# Side chains at the interface of a minibinder and a sulfur carrier protein

The target is the sulfur carrier subunit of molybdopterin synthase from Algoriphagus. Its site combines a largely hydrophobic patch of strands with a neighboring helix, loops and the C-terminal tail.

Target sequence: MIQVKYFGVIAEAAQRDSENIAENNMTLAQVLMELSTRHSLGDYHFQVAINRKIVSEDSDQVLSDGDEIAFLPPFSGG

Starting minibinder, 91 residues: SLEGLSPKELKKEVKRRTKEMLKESKVAAKERFERLKAEMEDKSEKAIRRLRKKLINRHAEAFYYHATILGVKAKKARRLAREALEKALAQ

Folding the sequences together gives this model.
């Protein structure tokens, strides 16, 4: 199982703080597309973290059992 | 990124980013609270209190998650964020 966490206004849009999804050899990009479509996140800007590390949304990283994905409101870091 | 910074530079930059993130969290939570409160059909004191608590929690958790990525002590960051957001959303 992959744990997904939603924060701030993104949690409001998803109407939940977390959910679990199956690890079907999907890349991060594929999971983000699915969840963004499911929860209509297209109008939101967010950062993404895998296992508490900020990553690019277009990553080819394949997700494994026990991975955590976080949708985070963007903070100005520069 | 924070890579390549000396320990002194890293501490200073983490403190600066944490302060800015907290400010951004307060602004975002306040704006969202006022918008949702204005749109509520049920404007009872109980309903407003539930909304305020929910938004405080969600925005404090976002700050907490980011702060721990930067290496800030989680317990203190969470407590300070909750206190700041409670004050920002108080009427």
């Amino acid at each position: 199982m992959i744990q997904v966490k939603y924060f701030g206004v993104i949690a409001e849009a998803a109407q939940r703080d977390s959910e679990n999804i199956a690890e079907n050899n999907m890349t991060l990009a594929q999971v983000l597309m699915e969840l963004s479509t499911r929860h209509s996140l297209g109008d939101y800007h967010f950062q993404v973290a895998i296992n508490r590390k900020i990553v690019s949304e277009d990553s080819d990283q394949v997700l494994s059992d026990g991975d955590e994905i976080a949708f985070l409101p963007p903070f100005s870091g520069g | 990124s924070l890579e390549g910074l000396s320990p002194k530079e890293l501490k200073k930059e983490v403190k600066r980013r944490t302060k800015e993130m907290l400010k951004e969290s307060k602004v975002a939570a306040k704006e969202r609270f006022e918008r949702l409160k204005a749109e509520m059909e049920d404007k009872s004191e109980k309903a407003i209190r539930r909304l305020r608590k929910k938004l405080i929690n969600r925005h404090a958790e976002a700050f907490y998650y980011h702060a721990t990525i930067l290496g800030v002590k989680a317990k203190k960051a969470r407590r300070l964020a909750r206190e700041a957001l409670e004050k920002a959303l108080a009427q």

Binder helix 2 lies across target F7 and L72 and reaches the loop carrying target R52, while binder helix 1 meets target E12, F75 and S76. All structures and outcomes here are computed predictions, with no binding measurements behind them. Each round is compared with the parent sequence, the best design up to that point, and every substitution is in the binder.

## Helix 2 beside the target's loops

Problem 1. Is Y64F deleterious to binding of the target?

Solution. No, it is predicted to be neutral, and the parent sequence stands. Tyrosine and phenylalanine both only graze target R52, so the hydroxyl appears to contribute little.

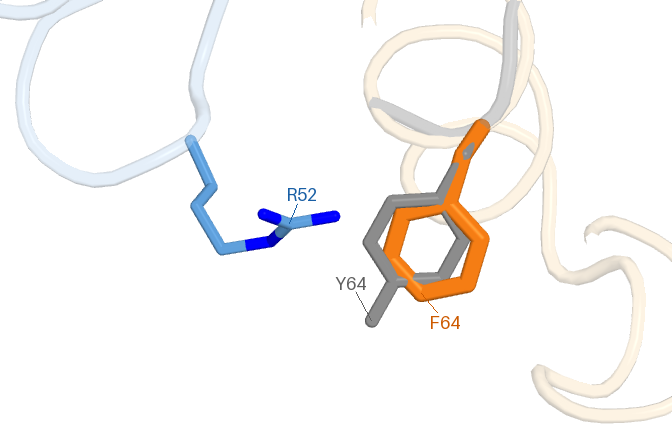
Y64F beside target R52, with the old side chain in gray, the new one in orange and target residues in blue. Each close-up shows one of several predicted models, with close polar atoms joined by dashes; a bond that most other predictions lack is treated as absent in the text.

Problem 2. Would H66F hurt the binder's grip on the target?

Solution. No, binding is expected to hold steady, and H66 stays. The histidine rests against target L72 and F75 and hydrogen-bonds to the backbone of P73. Phenylalanine gives up that bond but also reaches target Q47 and I54, so broader packing may offset the loss.

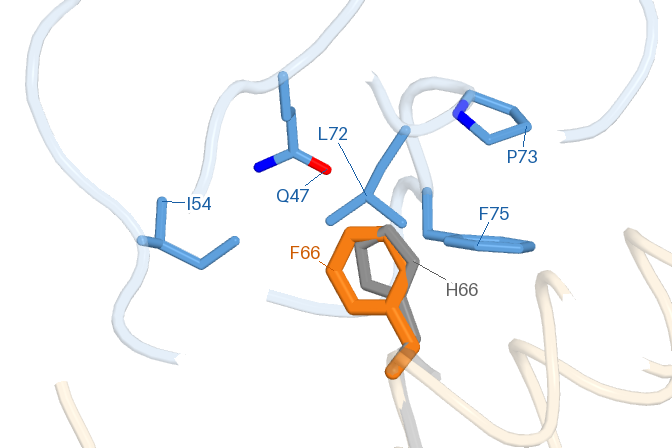
H66F among target Q47, I54, L72, P73 and F75.

Problem 3. Relative to the parent sequence, is T68M a tighter or a looser binder?

Solution. Neither; predicted affinity is about the same, and T68 stays. Methionine replaces a hydrogen bond to target R52 with packing against it, while binder R58 gains a backbone hydrogen bond to target G8. The exchange seems roughly even.

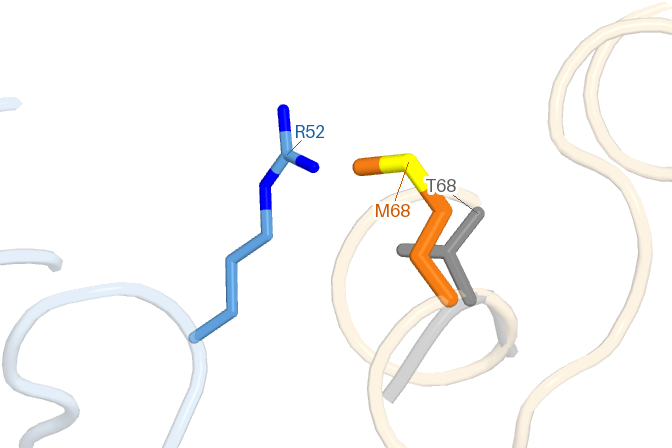
T68M next to target R52.

## The target's helix and central strands

Problem 4. Does R32Q, in helix 1, affect how the binder holds the target?

Solution. It does not appear to in the prediction, and it is not kept. Glutamine still touches target V9 but loses arginine's packing and salt bridge with target E12. A new backbone hydrogen bond between binder Y65 and target R52 may compensate.

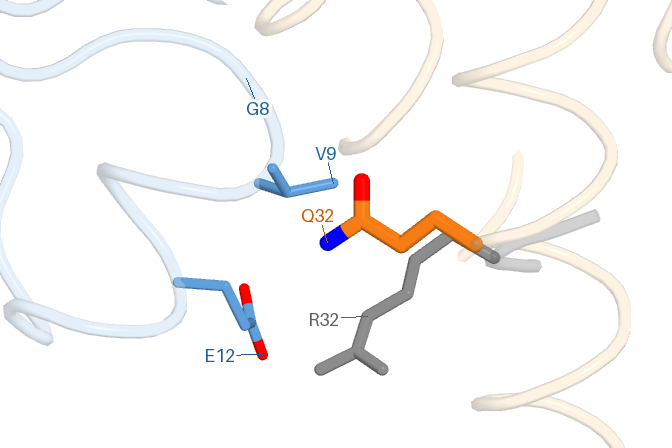
R32Q near target G8, V9 and E12.

Problem 5. Does L55K+Y65R make this a better binder?

Solution. No, it is predicted to be far worse and is dropped. In the parent sequence, L55 leans on target E12, while Y65 contacts target F7, R52, A70 and L72 and hydrogen-bonds to E68. The variant cannot be placed reliably, so its contacts are unknown. Putting a positive charge on a hydrophobic patch beside target R52 is plausibly costly, but L55K may share the blame.

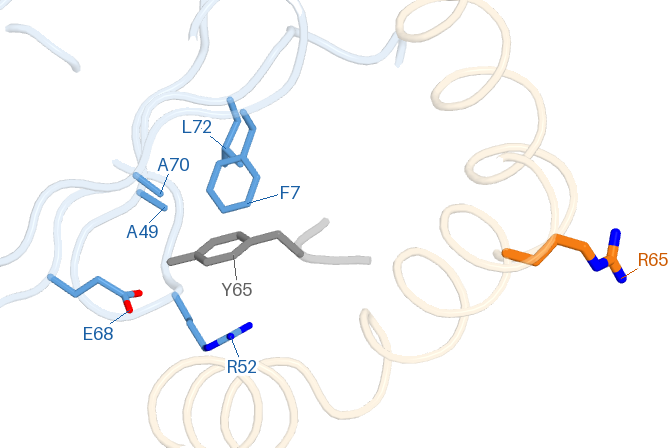
Y65R, with the variant laid onto the earlier design's pose, near target F7, R52, E68, A70 and L72.

Problem 6. Does R17K+H66Q represent an improvement in binding?

Solution. No; modelled binding is neither better nor worse, and the parent sequence stands. Glutamine, also a hydrogen-bond donor, reproduces histidine's contacts with target L72, F75 and the P73 backbone. In helix 1, K17 loses arginine's faint touch on target G77, and elsewhere binder E61 slips off target F7, with no evident net cost.

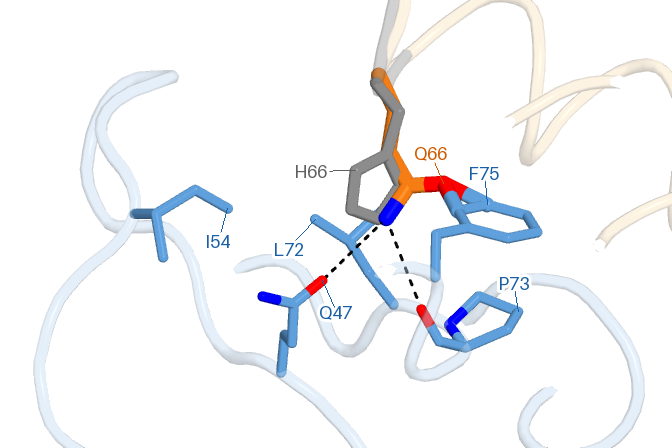
H66Q among target Q47, I54, L72, P73 and F75.

Problem 7. Is R58N, in helix 2, deleterious to binding?

Solution. No; it is predicted to be advantageous and joins the parent sequence. Arginine lies against target A11 and E12 and forms a salt bridge with D17. Asparagine instead hydrogen-bonds to the backbone of target Y6 and G8 and sits against F7. Its short amide probably suits this exposed stretch of main chain.

Other contacts shift too. Binder R35 and E61 gain salt bridges with target E12 and R52, respectively, and binder R32 reaches target G8. Binder A62 and H66 lose their packing with target P73 and L72, and binder T68 its bond to target R52.

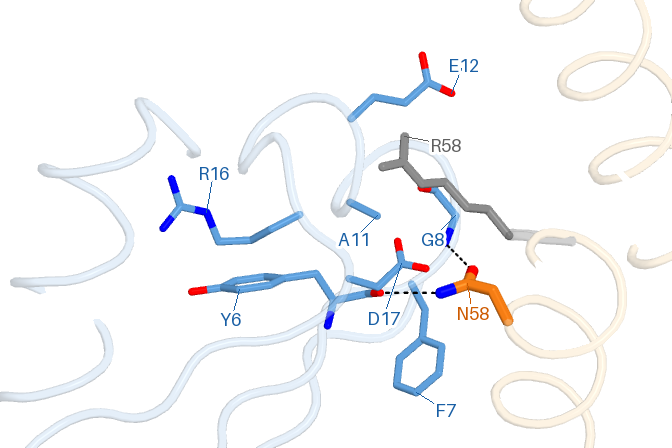
R58N with target Y6, F7, G8, A11, E12 and D17.

## The target's tail and R52 loop

Problem 8. Would S25F, in helix 1, hurt the binder's grip?

Solution. Yes, it is expected to weaken binding, so S25 stays. Serine fits against target F75, whereas phenylalanine finds no lasting contact. The ring is probably too bulky for that space.

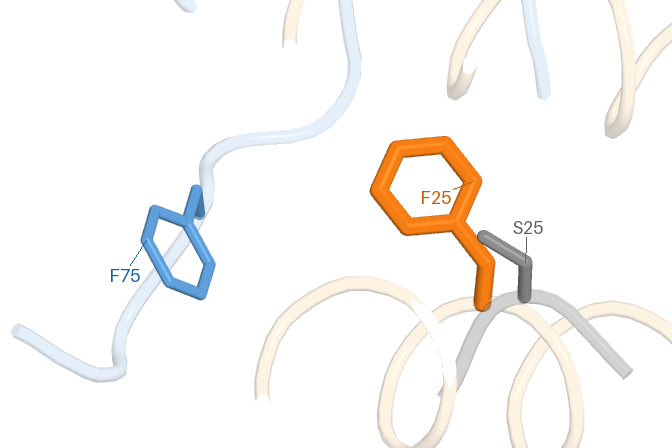
S25F beside target F75.

Problem 9. Relative to the parent sequence, is I69N a tighter or a looser binder?

Solution. Far tighter, by prediction, and it is carried forward. At this helix 2 position, isoleucine contacts only target I54. Asparagine nestles against target K53 and I54 and hydrogen-bonds to the backbone of R52 and I54, apparently satisfying polar groups that a hydrocarbon cannot. Binder H66 also gains packing with target I54 and L72, although binder E61 loses its salt bridge to target R52.

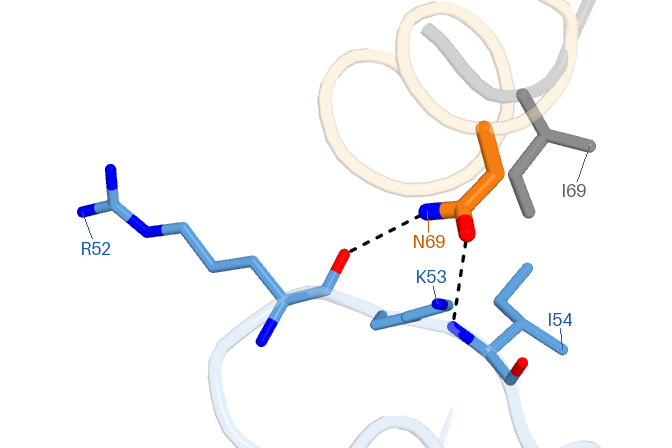
I69N against target R52, K53 and I54.

## Helix 2 from target F7 to target I54

Problem 10. Does N58I+Y65I affect how the binder holds the target?

Solution. It seems to: predicted binding weakens greatly, and the pair is dropped. Binder I58 still touches target F7 but cannot make asparagine's hydrogen bonds. Binder I65 keeps target R52 and L72 while losing F7, A49, A70 and the bond to E68. Binder R32 also loses its bond to target G8, and new salt bridges from binder K54 and E61 do not rescue the design. This round alone cannot separate the substitutions.

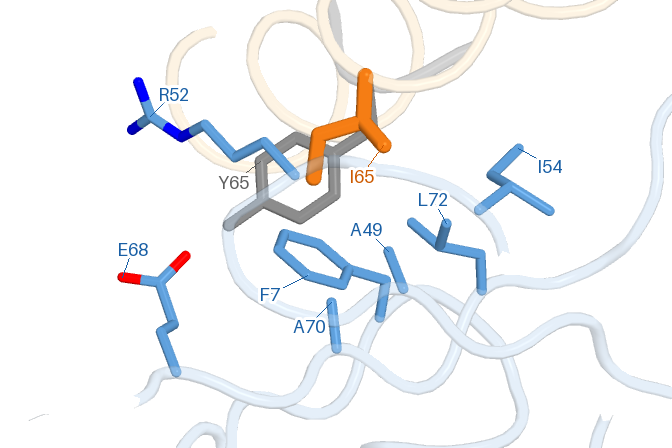
Y65I among target F7, A49, R52, E68, A70 and L72.

Problem 11. Does N69Y make this a better binder?

Solution. No, the prediction is a far worse one, and N69 stays. Tyrosine touches target I54 but loses K53 and the hydrogen bonds to the loop backbone, and binder R32 loses its bond to target G8. Tyrosine's hydroxyl probably sits too far out to stand in for the compact amide.

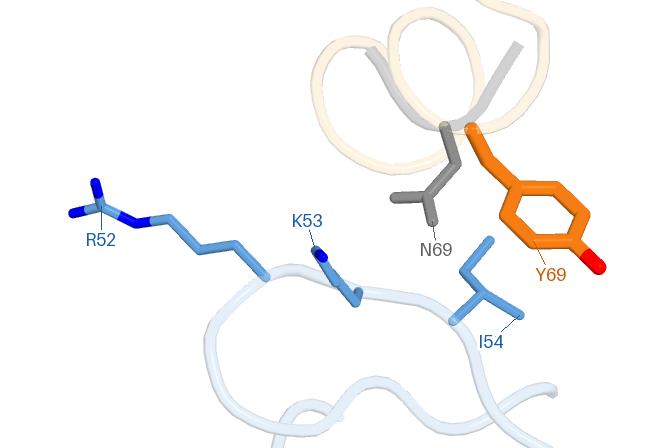
N69Y against target R52, K53 and I54.

Problem 12. Does Y64E+Y65I represent an improvement in binding?

Solution. Yes, a predicted improvement, and both enter the parent sequence. Binder E64 replaces tyrosine's packing against target R52 with a salt bridge, and binder E61 pairs with the same arginine. Binder R78 no longer sits close to that like charge. Binder I65 gives up target A49, A70 and E68 but holds F7, R52 and L72.

Neither substitution can take sole credit. Since I65 is acceptable here, N58I becomes the likelier culprit in round 10, though position 64 also differs.

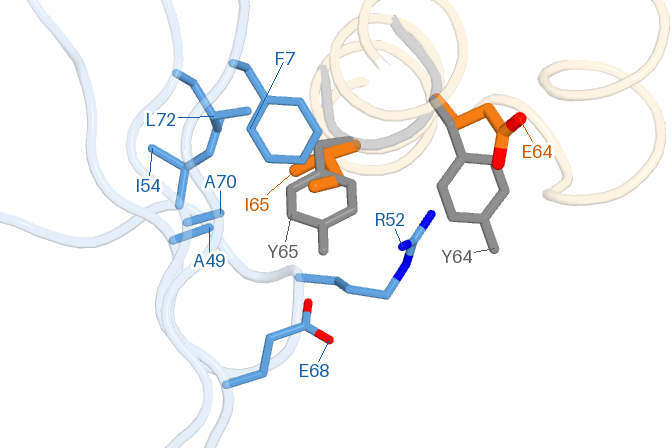
Y64E+Y65I with target F7, A49, R52, E68, A70 and L72.

## Side chains in and around the interface

Problem 13. Is V27E, in helix 1, deleterious to binding?

Solution. No, its computed effect is neutral, and V27 stays. Neither side chain makes a lasting contact with the target, which probably explains the indifference.

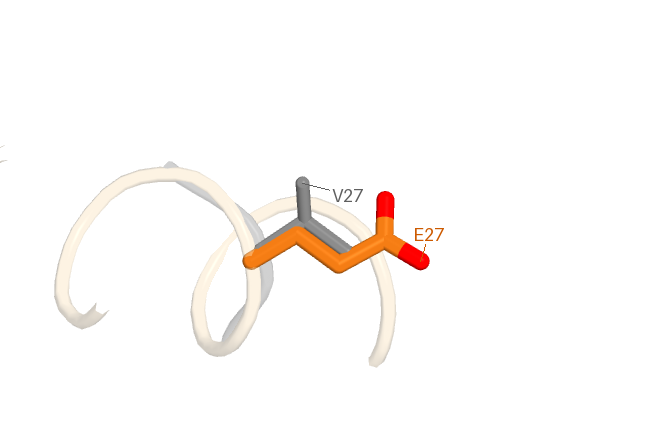
V27E, with no target residue close enough to be drawn.

Problem 14. Would E61D, in helix 2, hurt the binder's grip?

Solution. No, modelled binding holds steady, and E61 stays. The shorter acid keeps its contact with target F7 and its salt bridge to R52. It loses the bridge to target K5 but also escapes the like charge of target E68, changes that may cancel. Binder R32 loses its packing with target V9.

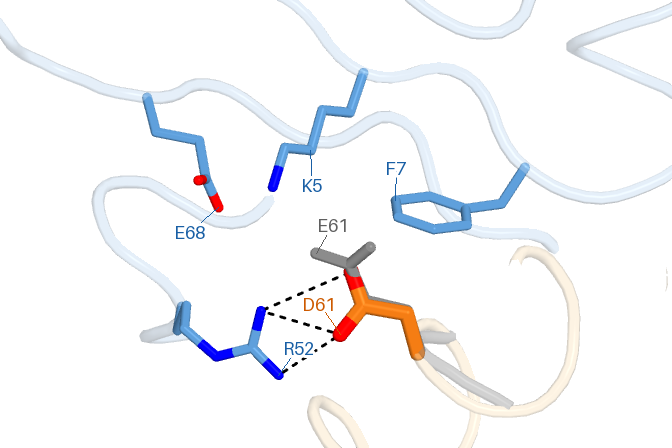
E61D among target K5, F7, R52 and E68.

Problem 15. Relative to the parent sequence, is N58K+I65Q a tighter or a looser binder?

Solution. Far looser, by prediction, and it is dropped. No dependable bound arrangement emerges, so only the old contacts offer clues. Lysine is unlikely to reproduce asparagine's bonds to target Y6 and G8, and glutamine brings a polar group to target F7 and L72. Either or both could be responsible.

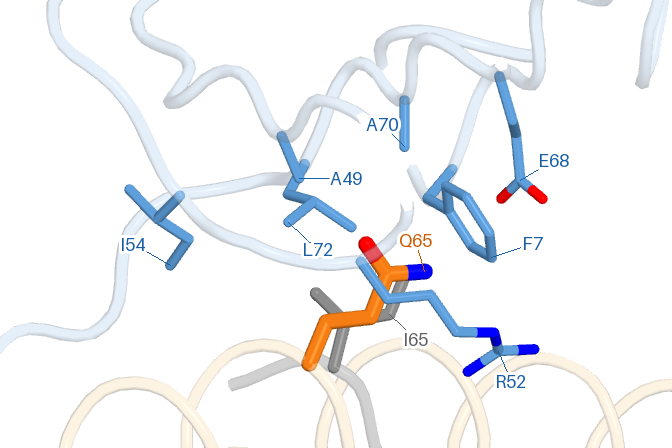
I65Q with target F7, R52, L72 and their neighbors.

Problem 16. Does S25L+N69V affect how the binder holds the target?

Solution. It seems to: computed binding weakens, and the parent sequence stands. Binder L25 loses serine's contact with target F75, while binder V69 only brushes target I54 and makes no bonds to the loop backbone. Both losses echo earlier rounds, though their shares here are unknown.

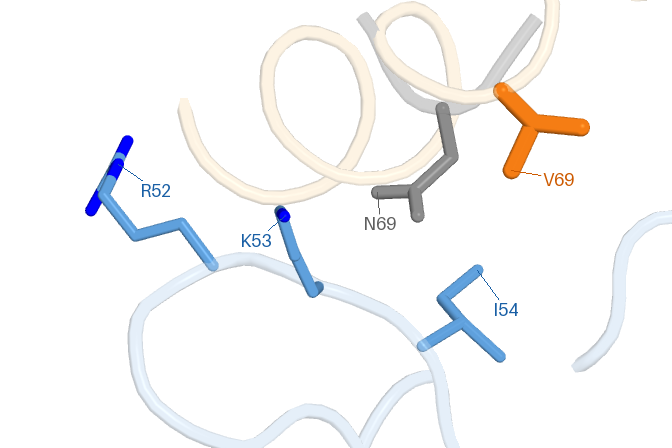
N69V near target R52, K53 and I54.

Problem 17. Does E64R make this a better binder?

Solution. No, it is predicted to be about the same, and E64 stays. A salt bridge with target R52 gives way to neighboring positive charges, so the contacts do not explain the tolerance. The gain in round 12 may therefore owe less to that bridge than to I65 or the removal of Y64.

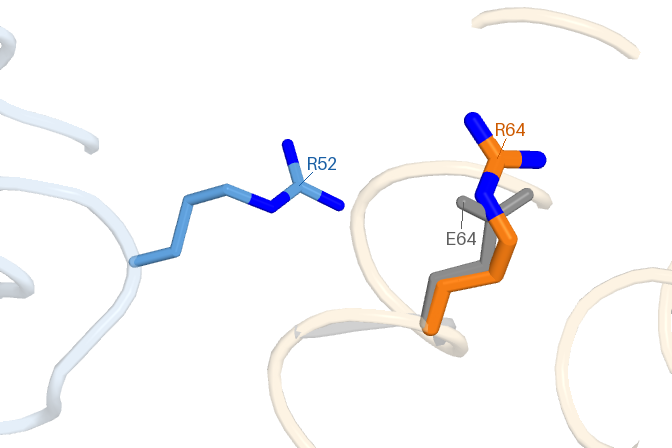
E64R beside target R52.

Problem 18. Does R17L, in helix 1, represent an improvement in binding?

Solution. No; predicted binding is neither better nor worse, and R17 stays. Arginine skims target G78, whereas leucine rests on target G77. These terminal glycines probably offer too little surface to matter.

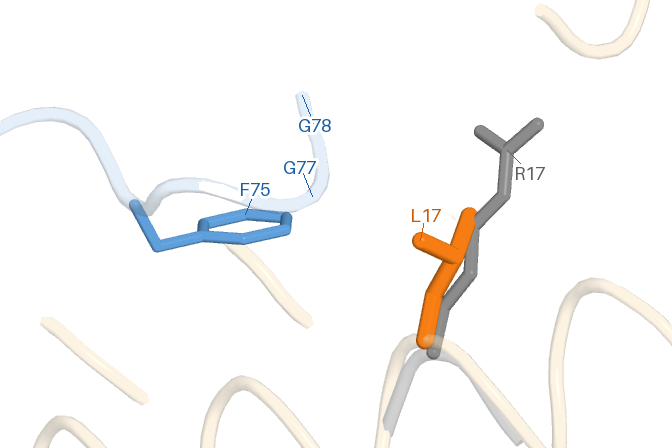
R17L near target F75, G77 and G78.

## The whole interface

The best design carries R58N+Y64E+Y65I+I69N and is predicted to bind far better than the start, with a confidently modelled interface.

Final sequence: SLEGLSPKELKKEVKRRTKEMLKESKVAAKERFERLKAEMEDKSEKAIRRLRKKLINNHAEAFEIHATNLGVKAKKARRLAREALEKALAQ

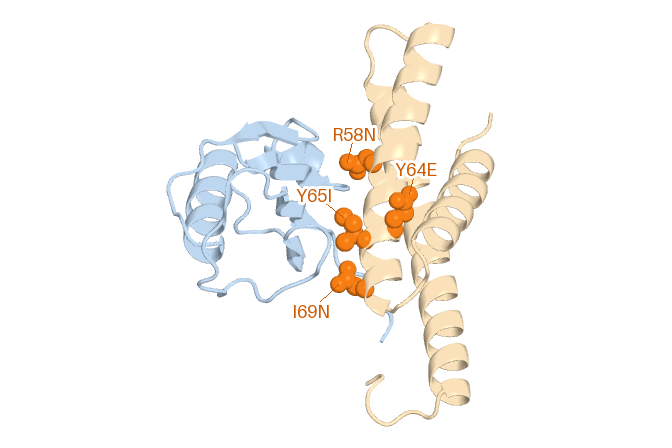
The final complex, with the target in pale blue, the binder in pale orange and the side chains that differ from the start as orange spheres.

The predictions favor a helix that grips the target's backbone with short amides on either side of a hydrophobic center. Binder N58 bonds to target Y6 and G8, and binder N69 to target R52 and I54. Between them, binder I65 covers target F7 and L72, and binder H66 reaches target L72 and F75, a role that glutamine or phenylalanine also fills in the starting design. On helix 1, a small residue at binder position 25 joins M21 and E24 against target F75.

Individual salt bridges from binder positions 32, 61 and 64 appear dispensable, and positions 17, 27 and 68 tolerate the substitutions tried. The predictions disfavor bulk at binder position 25 and hydrophobic or aromatic replacements for N69. On the evidence of paired substitutions only, they also disfavor giving up N58 or placing arginine or glutamine at position 65.